Interviewer: The target is an inhibitor I9 domain-containing protein from Micrococcaceae: MRGPKNDPSLRHPGPPAVGRGTIDGLILQVKKGSDRDEVDKKVARALEKFDVAAKPGLTMFDGSFVYSLEPGFKETRLDEVSEALEKLPEVTSVEPDSQARMQ

The starting antibody Fv, numbered sequentially along each chain, is: VH: EVQLVESGAEVKKPGSSVKVSCKASGDSFRNYYYSWVRQAPGQGLEWMGGILLMFGRINYAQKFQGRVTITADESTSTAYMELSSLRSEDTAVYYCARTPAEAPKPGGDYSKIYVWGQGTTVTVSS VL: QSALTQPASVSGSLGQSVTISCTGSSSDVENFPYVSWYQQHPGKAPNLMIYDTIRLSGVSNRFSGSKSGNTASLTISGLQAEDEADYYCSSFTNDRLLVFGGGTKLTVL

Computed backbone of the complex, before any changes:
């Protein structure tokens, strides 16, 4: 679970997702001044090797970029997907959308 | 018009807990970020934490980690903040505040969607 | 201790302009992703005026926000008596935690 200083269990207010689920959404914190279109392209490119396509979503009030994934990926791959995205210079953290699906 | 109505004033003893409620009128409760901000007499604003149900996100300021619990009940459109192990320094007005999950864009009308509750006075005295 | 530093007070005469600064305590760019400005009159809840450099609707065009490096500024032109209030900046940390500056009391002379 990514999430630096808050209790990760509090990021799942409904029935908890378990490790067998599919992640179909990501929330990326990015550096101030990052161009949304450029980050979107880099994210899409970084996810190609996982056979995951990212559809850009909203920009959150805190500046985070939301992505929906078509298809998603198994939760067990979250660490390697996050590592790939965090290599992008604009990306400071990656977390799954807490509504990530079971299976 | 959206309003945030907080629970009434509380007088508490040191070592006890307080739970403040914040009832939102209107629709789309899960699409808004509900923050808790306190202000001690004569002091500045201090963010305590917040909750956004849309993404299952709950965040706490480091200072309050371990003492504060923030929850929400979508069926009643109510956010809650509970602060435990109260001390006299916790005497303050406690505000809830609502922001949309999405950042504002130029030219949008946002005057009615950034809303604060009236504040709840919590007094901690022995 | 706030990561955002504001002057404790500023003053200006009716019709003049004042600028309130908000400076991050770190050179980390993530300390200033989106600086917001709030106005608080005595006895009232704060009111969001500016997100980043976007003035929210209903906010007078006498209020403007700007930023350079790790310093954001709120400029109030054509000062009026009702501008006398406390002003707070806020921003988000890398961990998406909100922080407020210490606040600035504006006195209109």
């Amino acid at each position: 679970m990514r999430g630096p200083k808050n209790d990760p269990s509090l990021r799942h207010p409904g029935p908890p997702a378990v490790g067998r689920g599919t992640i179909d959404g990501l929330i990326l914190q990015v550096k101030k001044g990052s161009d949304r279109d450029e980050v979107d392209k880099k994210v899409a490119r970084a996810l190609e090797k996982f056979d995951v396509a990212a559809k850009p979503g909203l920009t959150m009030f805190d500046g985070s970029f939301v992505y929906s994934l078509e298809p998603g990926f198994k939760e067990t791959r979250l660490d390697e997907v996050s590592e790939a995205l965090e290599k992008l210079p604009e990306v400071t953290s990656v977390e799954p959308d807490s509504q990530a699906r079971m299976q | 018009e959206v309003q945030l109505v907080e629970s009434g004033a509380e007088v508490k003893k040191p070592g006890s807990s307080v739970k403040v409620s914040c009832k939102a009128s209107g629709d789309s409760f899960r699409n808004y970020y509900y923050s808790w901000v306190r202000q001690a007499p004569g002091q500045g604003l201090e963010w305590m934490g917040g909750i956004l149900l849309m993404f299952g996100r709950i965040n706490y300021a480091q200072k309050f980690q371990g003492r504060v619990t923030i929850t929400a009940d979508e069926s009643t459109s109510t956010a809650y903040m509970e602060l435990s192990s109260l001390r006299s320094e916790d005497t303050a007005v406690y505000y809830c505040a609502r922001t949309p999950a999405e950042a504002p864009k130029p030219g949008g009308d946002y005057s009615k969607i950034y809303v604060w509750g009236q504040g709840t006075t919590v007094t901690v005295s022995s | 201790q706030s990561a955002l530093t504001q002057p404790a007070s500023v003053s200006g005469s009716l019709g003049q302009s004042v600028t309130i600064s908000c400076t991050g305590s770190s050179s980390d760019v993530e300390n200033f992703p989106y600086v917001s400005w709030y106005q608080q009159h005595p006895g009232k809840a704060p009111n969001l005026m500016i997100y980043d450099t976007i003035r929210l609707s209903g906010v007078s065009n006498r209020f403007s926000g700007s930023k350079s490096g790790n310093t954001a500024s709120l400029t109030i032109s054509g000062l009026q008596a009702e501008d006398e209030a406390d002003y707070y900046c806020s921003s988000f940390t890398n961990d998406r935690l909100l922080v407020f500056g210490g606040g600035t009391k504006l006195t209109v002379l």

Designer: All structures and effects here come from computation, not from experiment.

Interviewer: What does H:p.Gly56Tyr + H:p.Arg57Asn + H:p.Ile58Thr + H:p.Tyr114Leu do?

Designer: In the heavy chain, H:Gly56 makes a backbone hydrogen bond to target Ser98, while H:Arg57 lies against target Met60 and forms salt bridges with Asp62 and Glu95. H:Ile58 touches target Leu10, and H:Tyr114 touches target Phe61. The mutant ranks better and becomes the baseline. In a shifted pose, H:Asn57 hydrogen-bonds to target Glu95, Ser98 and the Pro96 backbone. H:Tyr56 keeps the backbone bond and reaches target Gln99, while H:Thr58 and H:Leu114 make little contact. The new hydrogen bonds may outweigh the lost salt bridges, but no single mutation can take the credit.

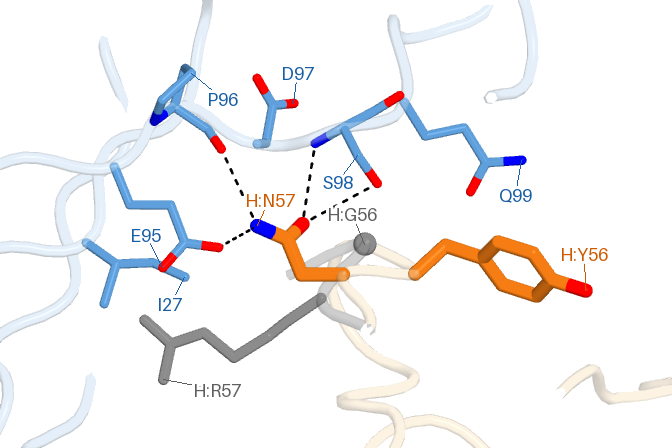
H:p.Arg57Asn and H:p.Gly56Tyr are overlaid in the new pose, with old side chains gray, new ones orange, and target Ile27 and Glu95 to Gln99 blue. Here and below, any dashes link polar atoms that lie close in one sampled model; the text goes by what most predictions agree on, which may be fewer bonds.

Interviewer: What about H:p.Met54Ile + L:p.Glu30Phe + L:p.Tyr51Trp + L:p.Asp52Gly?

Designer: H:Met54 touches target Leu58. In the light chain, L:Glu30 has no stable contact, L:Tyr51 rests against target Phe61 and bonds to its backbone, and L:Asp52 pairs with target Lys32. This is a large predicted loss, so the baseline stays. No reliable pose emerges, though losing the tyrosine hydroxyl and the salt bridge could both contribute.

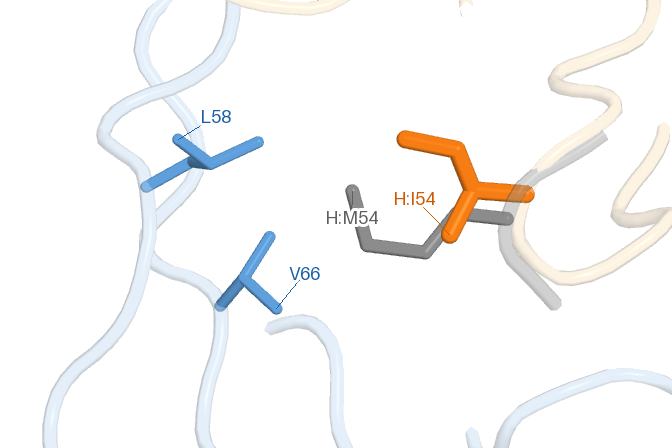
H:p.Met54Ile is shown beside target Leu58 and Val66.

Interviewer: How does L:p.Asp52Asn + L:p.Arg96Gly fare?

Designer: L:Asp52 forms that bridge to target Lys32, while L:Arg96, in CDR-L3, touches target Ile27 and pairs with Asp62 and Glu95. The mutant ranks far worse and is dropped. The complex cannot be modelled with confidence. Both mutations remove a charge that complements the target, which is a plausible cause.

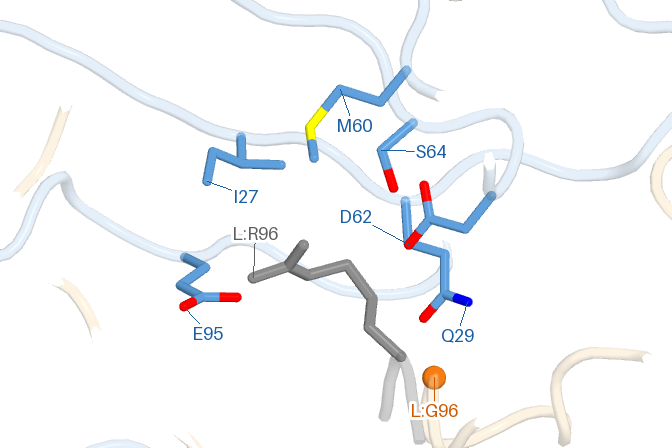
L:p.Arg96Gly is laid onto the earlier pose near target Ile27, Asp62 and Glu95.

Interviewer: And H:p.Phe55Leu?

Designer: H:Phe55, in CDR-H2, covers target Gly25, Ile27, Val66 and Asp97, with a backbone bond to Ser98. The mutation is predicted to impair binding, so phenylalanine stays. Leucine touches target Ile27, Met60 and Asp97 but loses the others, and H:Asn57 loses its bonds to the target backbone. The larger ring probably fills this surface better and steadies the loop.

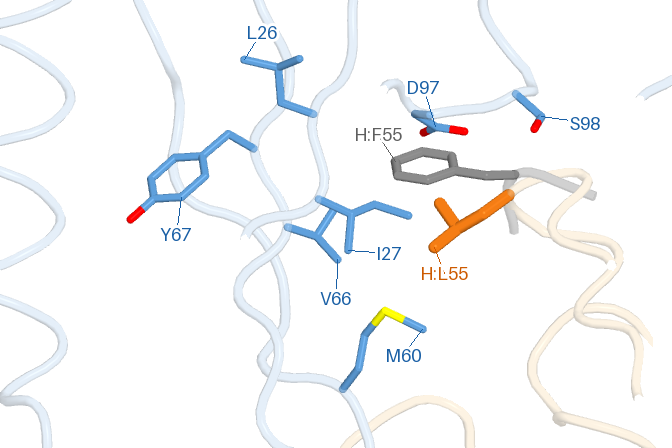
H:p.Phe55Leu appears with target Ile27, Met60, Val66, Asp97 and Ser98.

Interviewer: What happens with H:p.Leu52Phe?

Designer: H:Leu52, in the same loop, sits against target Met60. The mutant is a poorer predicted binder and is set aside. The ring still reaches only Met60, while H:Phe55 loses its bond to target Ser98 and H:Asn57 its bonds to the target backbone. In this setting, the extra bulk seems to disturb its neighbours without adding contact.

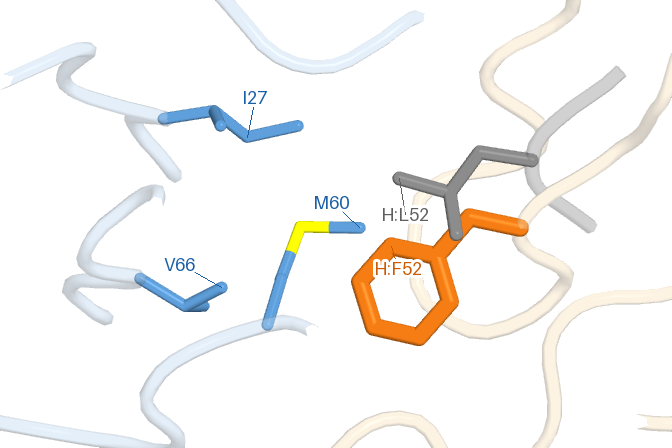
H:p.Leu52Phe is drawn with target Ile27, Met60 and Val66.

Interviewer: And H:p.Leu52Phe + L:p.Leu98Arg?

Designer: H:Leu52 touches target Met60, and L:Leu98, in CDR-L3, has no lasting contact. The pair is a predicted gain and becomes the baseline. The pose shifts, and H:Phe52 now spans target Ile27, Leu58, Met60 and Val66. L:Arg98 only grazes target Phe61, while L:Arg96 gains a hydrogen bond to target Ser64. Since phenylalanine alone ranks worse, the arginine makes the difference here, perhaps by favoring a pose in which the ring fits this hydrophobic patch.

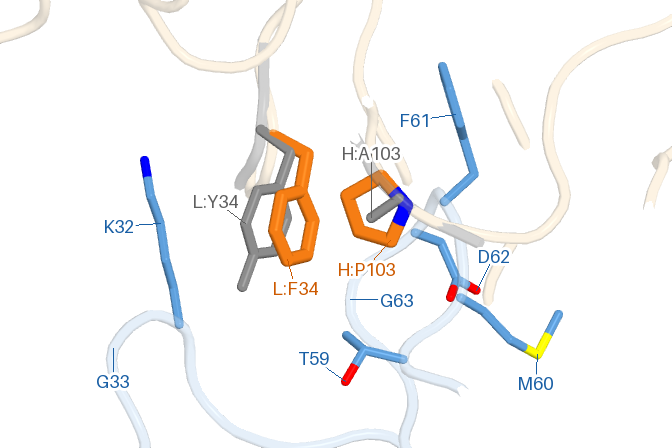
L:p.Tyr34Phe and H:p.Ala103Pro are laid onto the earlier pose near target Lys32, Thr59 and Asp62.

Interviewer: One mutant comes between those two in sequence: H:p.Ala103Pro + H:p.Gly108Ser + L:p.Tyr34Phe + L:p.Asn94Asp. How does it compare with the baseline that still has H:Leu52 and L:Leu98?

Designer: H:Ala103, in CDR-H3, bonds backbone to backbone with target Thr59, and H:Gly108 has no stable contact. L:Tyr34 lies against target Lys32, Asp62 and Gly63, and L:Asn94 makes a backbone bond with target Gln29. That mutant ranks far worse, with no dependable pose. Proline lacks an amide hydrogen and may break the backbone pairing, although the other mutations could also matter. It is discarded, and the baseline going forward carries H:Phe52 and L:Arg98.

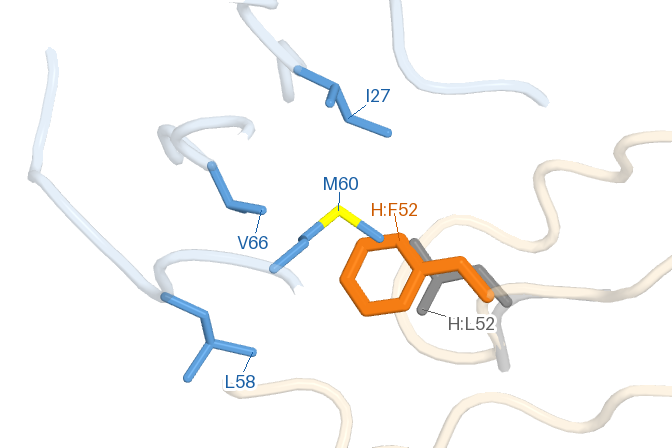
H:p.Leu52Phe, as combined with L:p.Leu98Arg, is shown with target Ile27, Leu58, Met60 and Val66.

Interviewer: What comes of L:p.Tyr51Pro + L:p.Phe92His + L:p.Arg96His + L:p.Arg98Val?

Designer: L:Tyr51 and L:Phe92 both contact target Phe61, which L:Arg98 brushes. L:Phe92 also meets target Asp62, and L:Arg96 engages target Gln29, Asp62, Ser64 and Glu95. The predicted loss is large, and the baseline holds. There is no trustworthy pose, but the mutations probably weaken aromatic packing and charge pairing together.

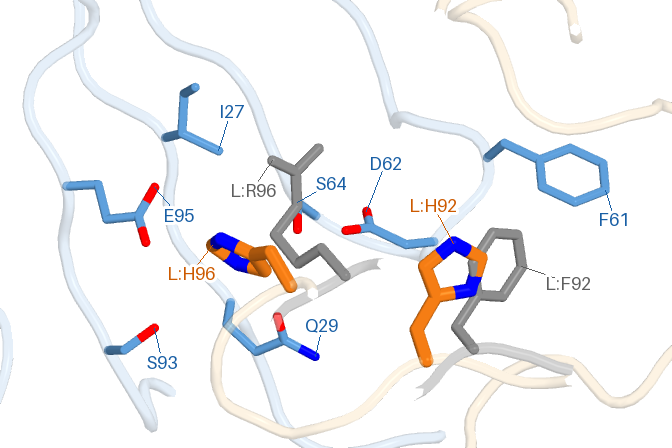
L:p.Arg96His and L:p.Phe92His appear near target Phe61, Asp62, Ser64 and Glu95.

Interviewer: How about H:p.Phe55Thr + H:p.Thr58Leu + L:p.Phe92Glu + L:p.Arg98Gln?

Designer: H:Phe55 covers the surface around target Ile27 and Val66, while H:Thr58 has no persistent contact. L:Phe92 meets target Phe61 and Asp62, and L:Arg98 skims Phe61. This far poorer predicted binder is rejected, and its placement is uncertain. Removing two rings and putting a negative charge near target Asp62 are likely liabilities, though their shares cannot be separated.

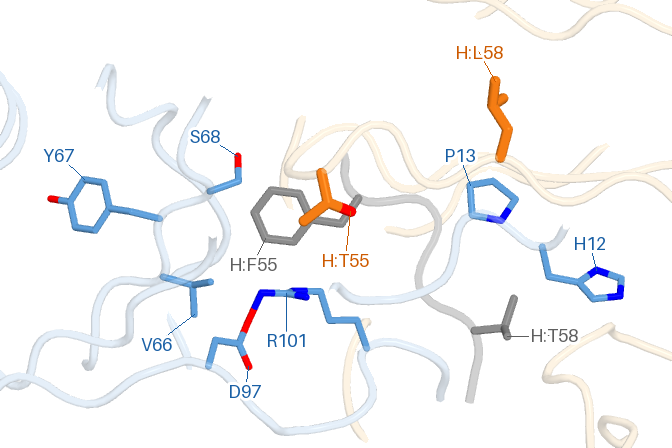
H:p.Phe55Thr and H:p.Thr58Leu are drawn with target His12, Pro13, Val66 and Asp97.

Interviewer: What does L:p.Val29Thr do?

Designer: L:Val29, in CDR-L1, makes no stable contact. The mutant ranks about the same, so the baseline is kept. Threonine also stays off the target. Elsewhere, L:Thr93 gains a backbone bond to target Gln29 and H:Phe52 loses touch with target Leu58.

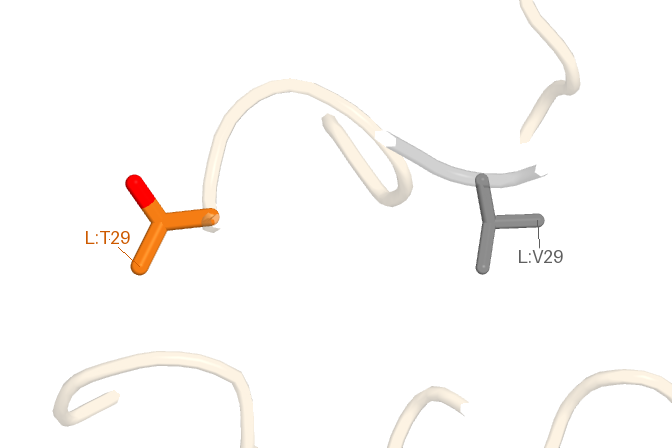
L:p.Val29Thr is overlaid in the new pose, with no target residue close enough to draw.

Interviewer: And H:p.Phe52Asn?

Designer: H:Phe52 covers target Ile27, Leu58, Met60 and Val66. The mutation is predicted to impair binding greatly and is not kept. No convincing pose results, and a small polar amide is presumably a poor match for these nonpolar side chains.

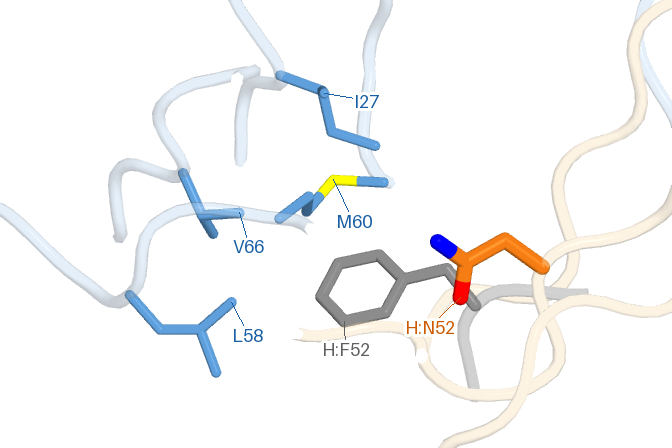
H:p.Phe52Asn is shown against target Ile27, Leu58, Met60 and Val66.

Interviewer: What about H:p.Asp109Thr?

Designer: H:Asp109, in CDR-H3, has no lasting contact with the target. The mutation is predicted to improve binding and joins the baseline. Threonine makes no stable contact either, although H:Tyr33 now touches target Met60. The contacts do not really explain the gain, which may be indirect.

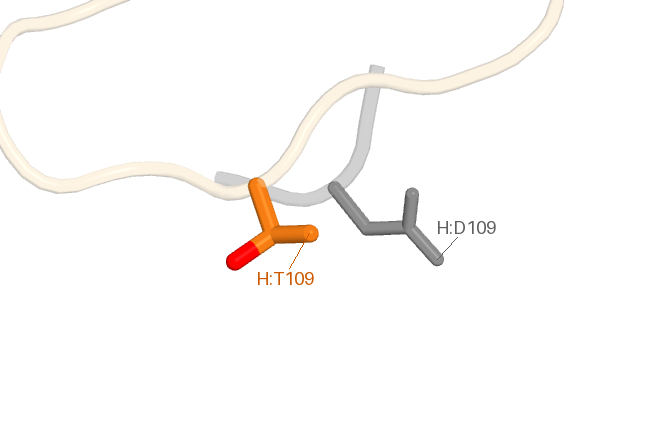
H:p.Asp109Thr is overlaid in the new pose, with no target residue within drawing range.

Interviewer: How does H:p.Tyr56Arg + H:p.Asn57Arg compare?

Designer: H:Tyr56 has its backbone bond to target Ser98, while H:Asn57 nestles against target Ile27 and Asp97 and bonds to Glu95, Pro96 and Ser98. The mutant ranks far worse, leaving the baseline unchanged. The pose moves, H:Arg56 has no stable partner, H:Arg57 makes only glancing contacts, and H:Phe52 loses target Ile27 and Val66. Despite the nearby acids, two long cationic side chains seem unable to replace the close hydrogen bonding.

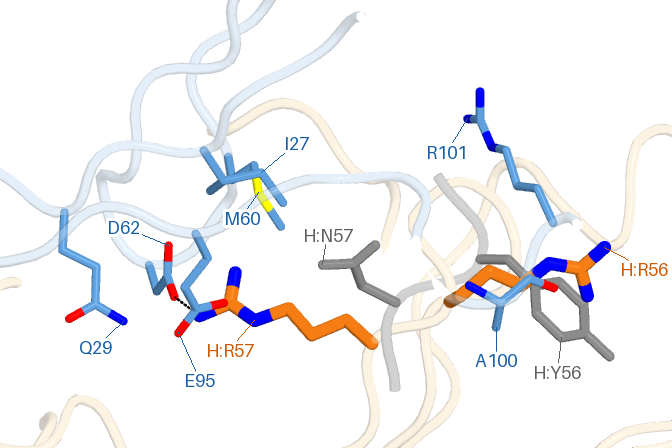
H:p.Asn57Arg and H:p.Tyr56Arg appear with target Ile27, Met60, Asp62 and Glu95.

Interviewer: What happens with L:p.Tyr34Lys?

Designer: L:Tyr34, in CDR-L1, lies against target Lys32, Asp62 and Gly63. The result is a large predicted loss, so tyrosine stays. Without a reliable pose the reason is tentative, but lysine removes a flat packing surface and may repel target Lys32.

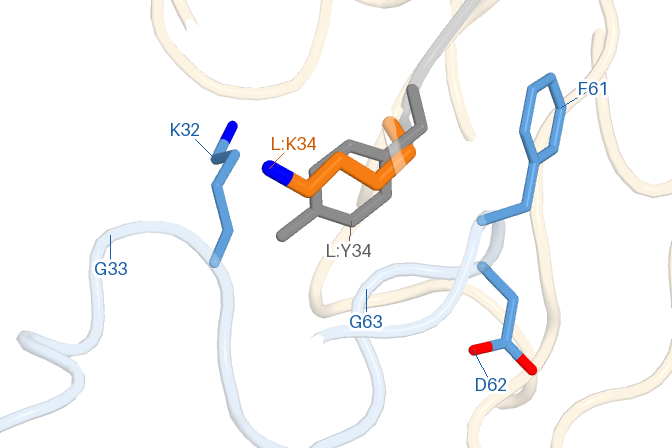
L:p.Tyr34Lys is drawn beside target Lys32, Asp62 and Gly63.

Interviewer: And H:p.Phe52Leu + H:p.Glu102Val?

Designer: H:Phe52 contacts target Ile27, Met60 and Val66, and H:Glu102 rests on target Leu58. The mutant is a far poorer predicted binder and is dropped. Its pose is unresolved. Leucine may underfill the patch, or valine may distort CDR-H3. Earlier baselines accommodate H:Leu52, so it cannot simply be blamed alone.

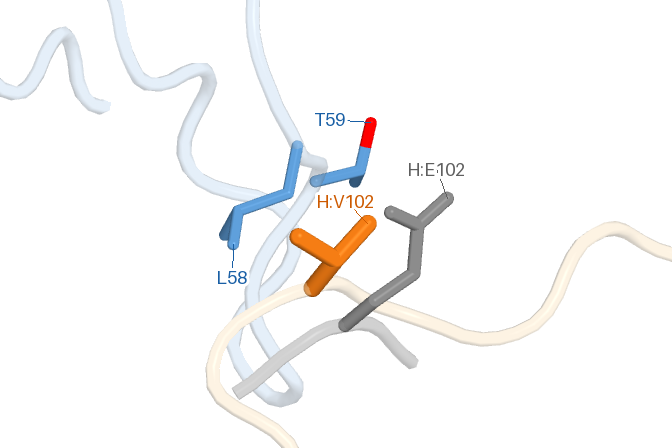
H:p.Glu102Val is laid onto the earlier pose near target Leu58 and Thr59.

Interviewer: Which design ranks best overall?

Designer: It carries H:p.Leu52Phe + H:p.Gly56Tyr + H:p.Arg57Asn + H:p.Ile58Thr + H:p.Asp109Thr + H:p.Tyr114Leu + L:p.Leu98Arg. It ranks far better than the start, with a confidently predicted interface. Its sequence is: VH: EVQLVESGAEVKKPGSSVKVSCKASGDSFRNYYYSWVRQAPGQGLEWMGGIFLMFYNTNYAQKFQGRVTITADESTSTAYMELSSLRSEDTAVYYCARTPAEAPKPGGTYSKILVWGQGTTVTVSS VL: QSALTQPASVSGSLGQSVTISCTGSSSDVENFPYVSWYQQHPGKAPNLMIYDTIRLSGVSNRFSGSKSGNTASLTISGLQAEDEADYYCSSFTNDRLRVFGGGTKLTVL

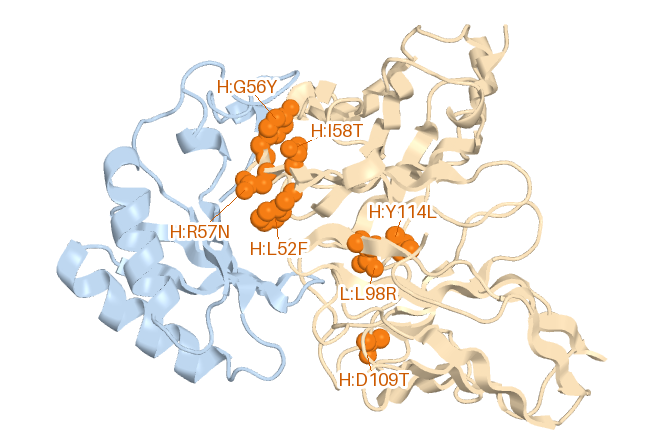
The whole final complex shows the target in pale blue and the binder in pale orange, with side chains that differ from the start as orange spheres.

Interviewer: So what does this target want from a binder?

Designer: The predictions favor aromatic rings at H:52 and H:55 over the hydrophobic patch of target Ile27, Met60 and Val66, with H:Phe52 helping only once L:Arg98 accompanies it. Beside them, they favor a short hydrogen-bonding side chain, H:Asn57, against target Glu95 to Ser98.

The best models surround target Phe61 with L:Tyr51, L:Phe92 and CDR-H3, and pair the H:Ala103 backbone with target Thr59. They also match charges, with L:Arg96 at target Asp62 and Glu95, and L:Asp52 at target Lys32, where the L:Tyr34 ring also rests.

The predictions disfavor shrinking the CDR-H2 rings, a polar residue at H:52, lysine at L:34, paired arginines at H:56 and H:57, and combinations that remove the light-chain salt bridges. They also favor judging each mutation in context, because a side chain that ranks worse alone can rank better with a partner.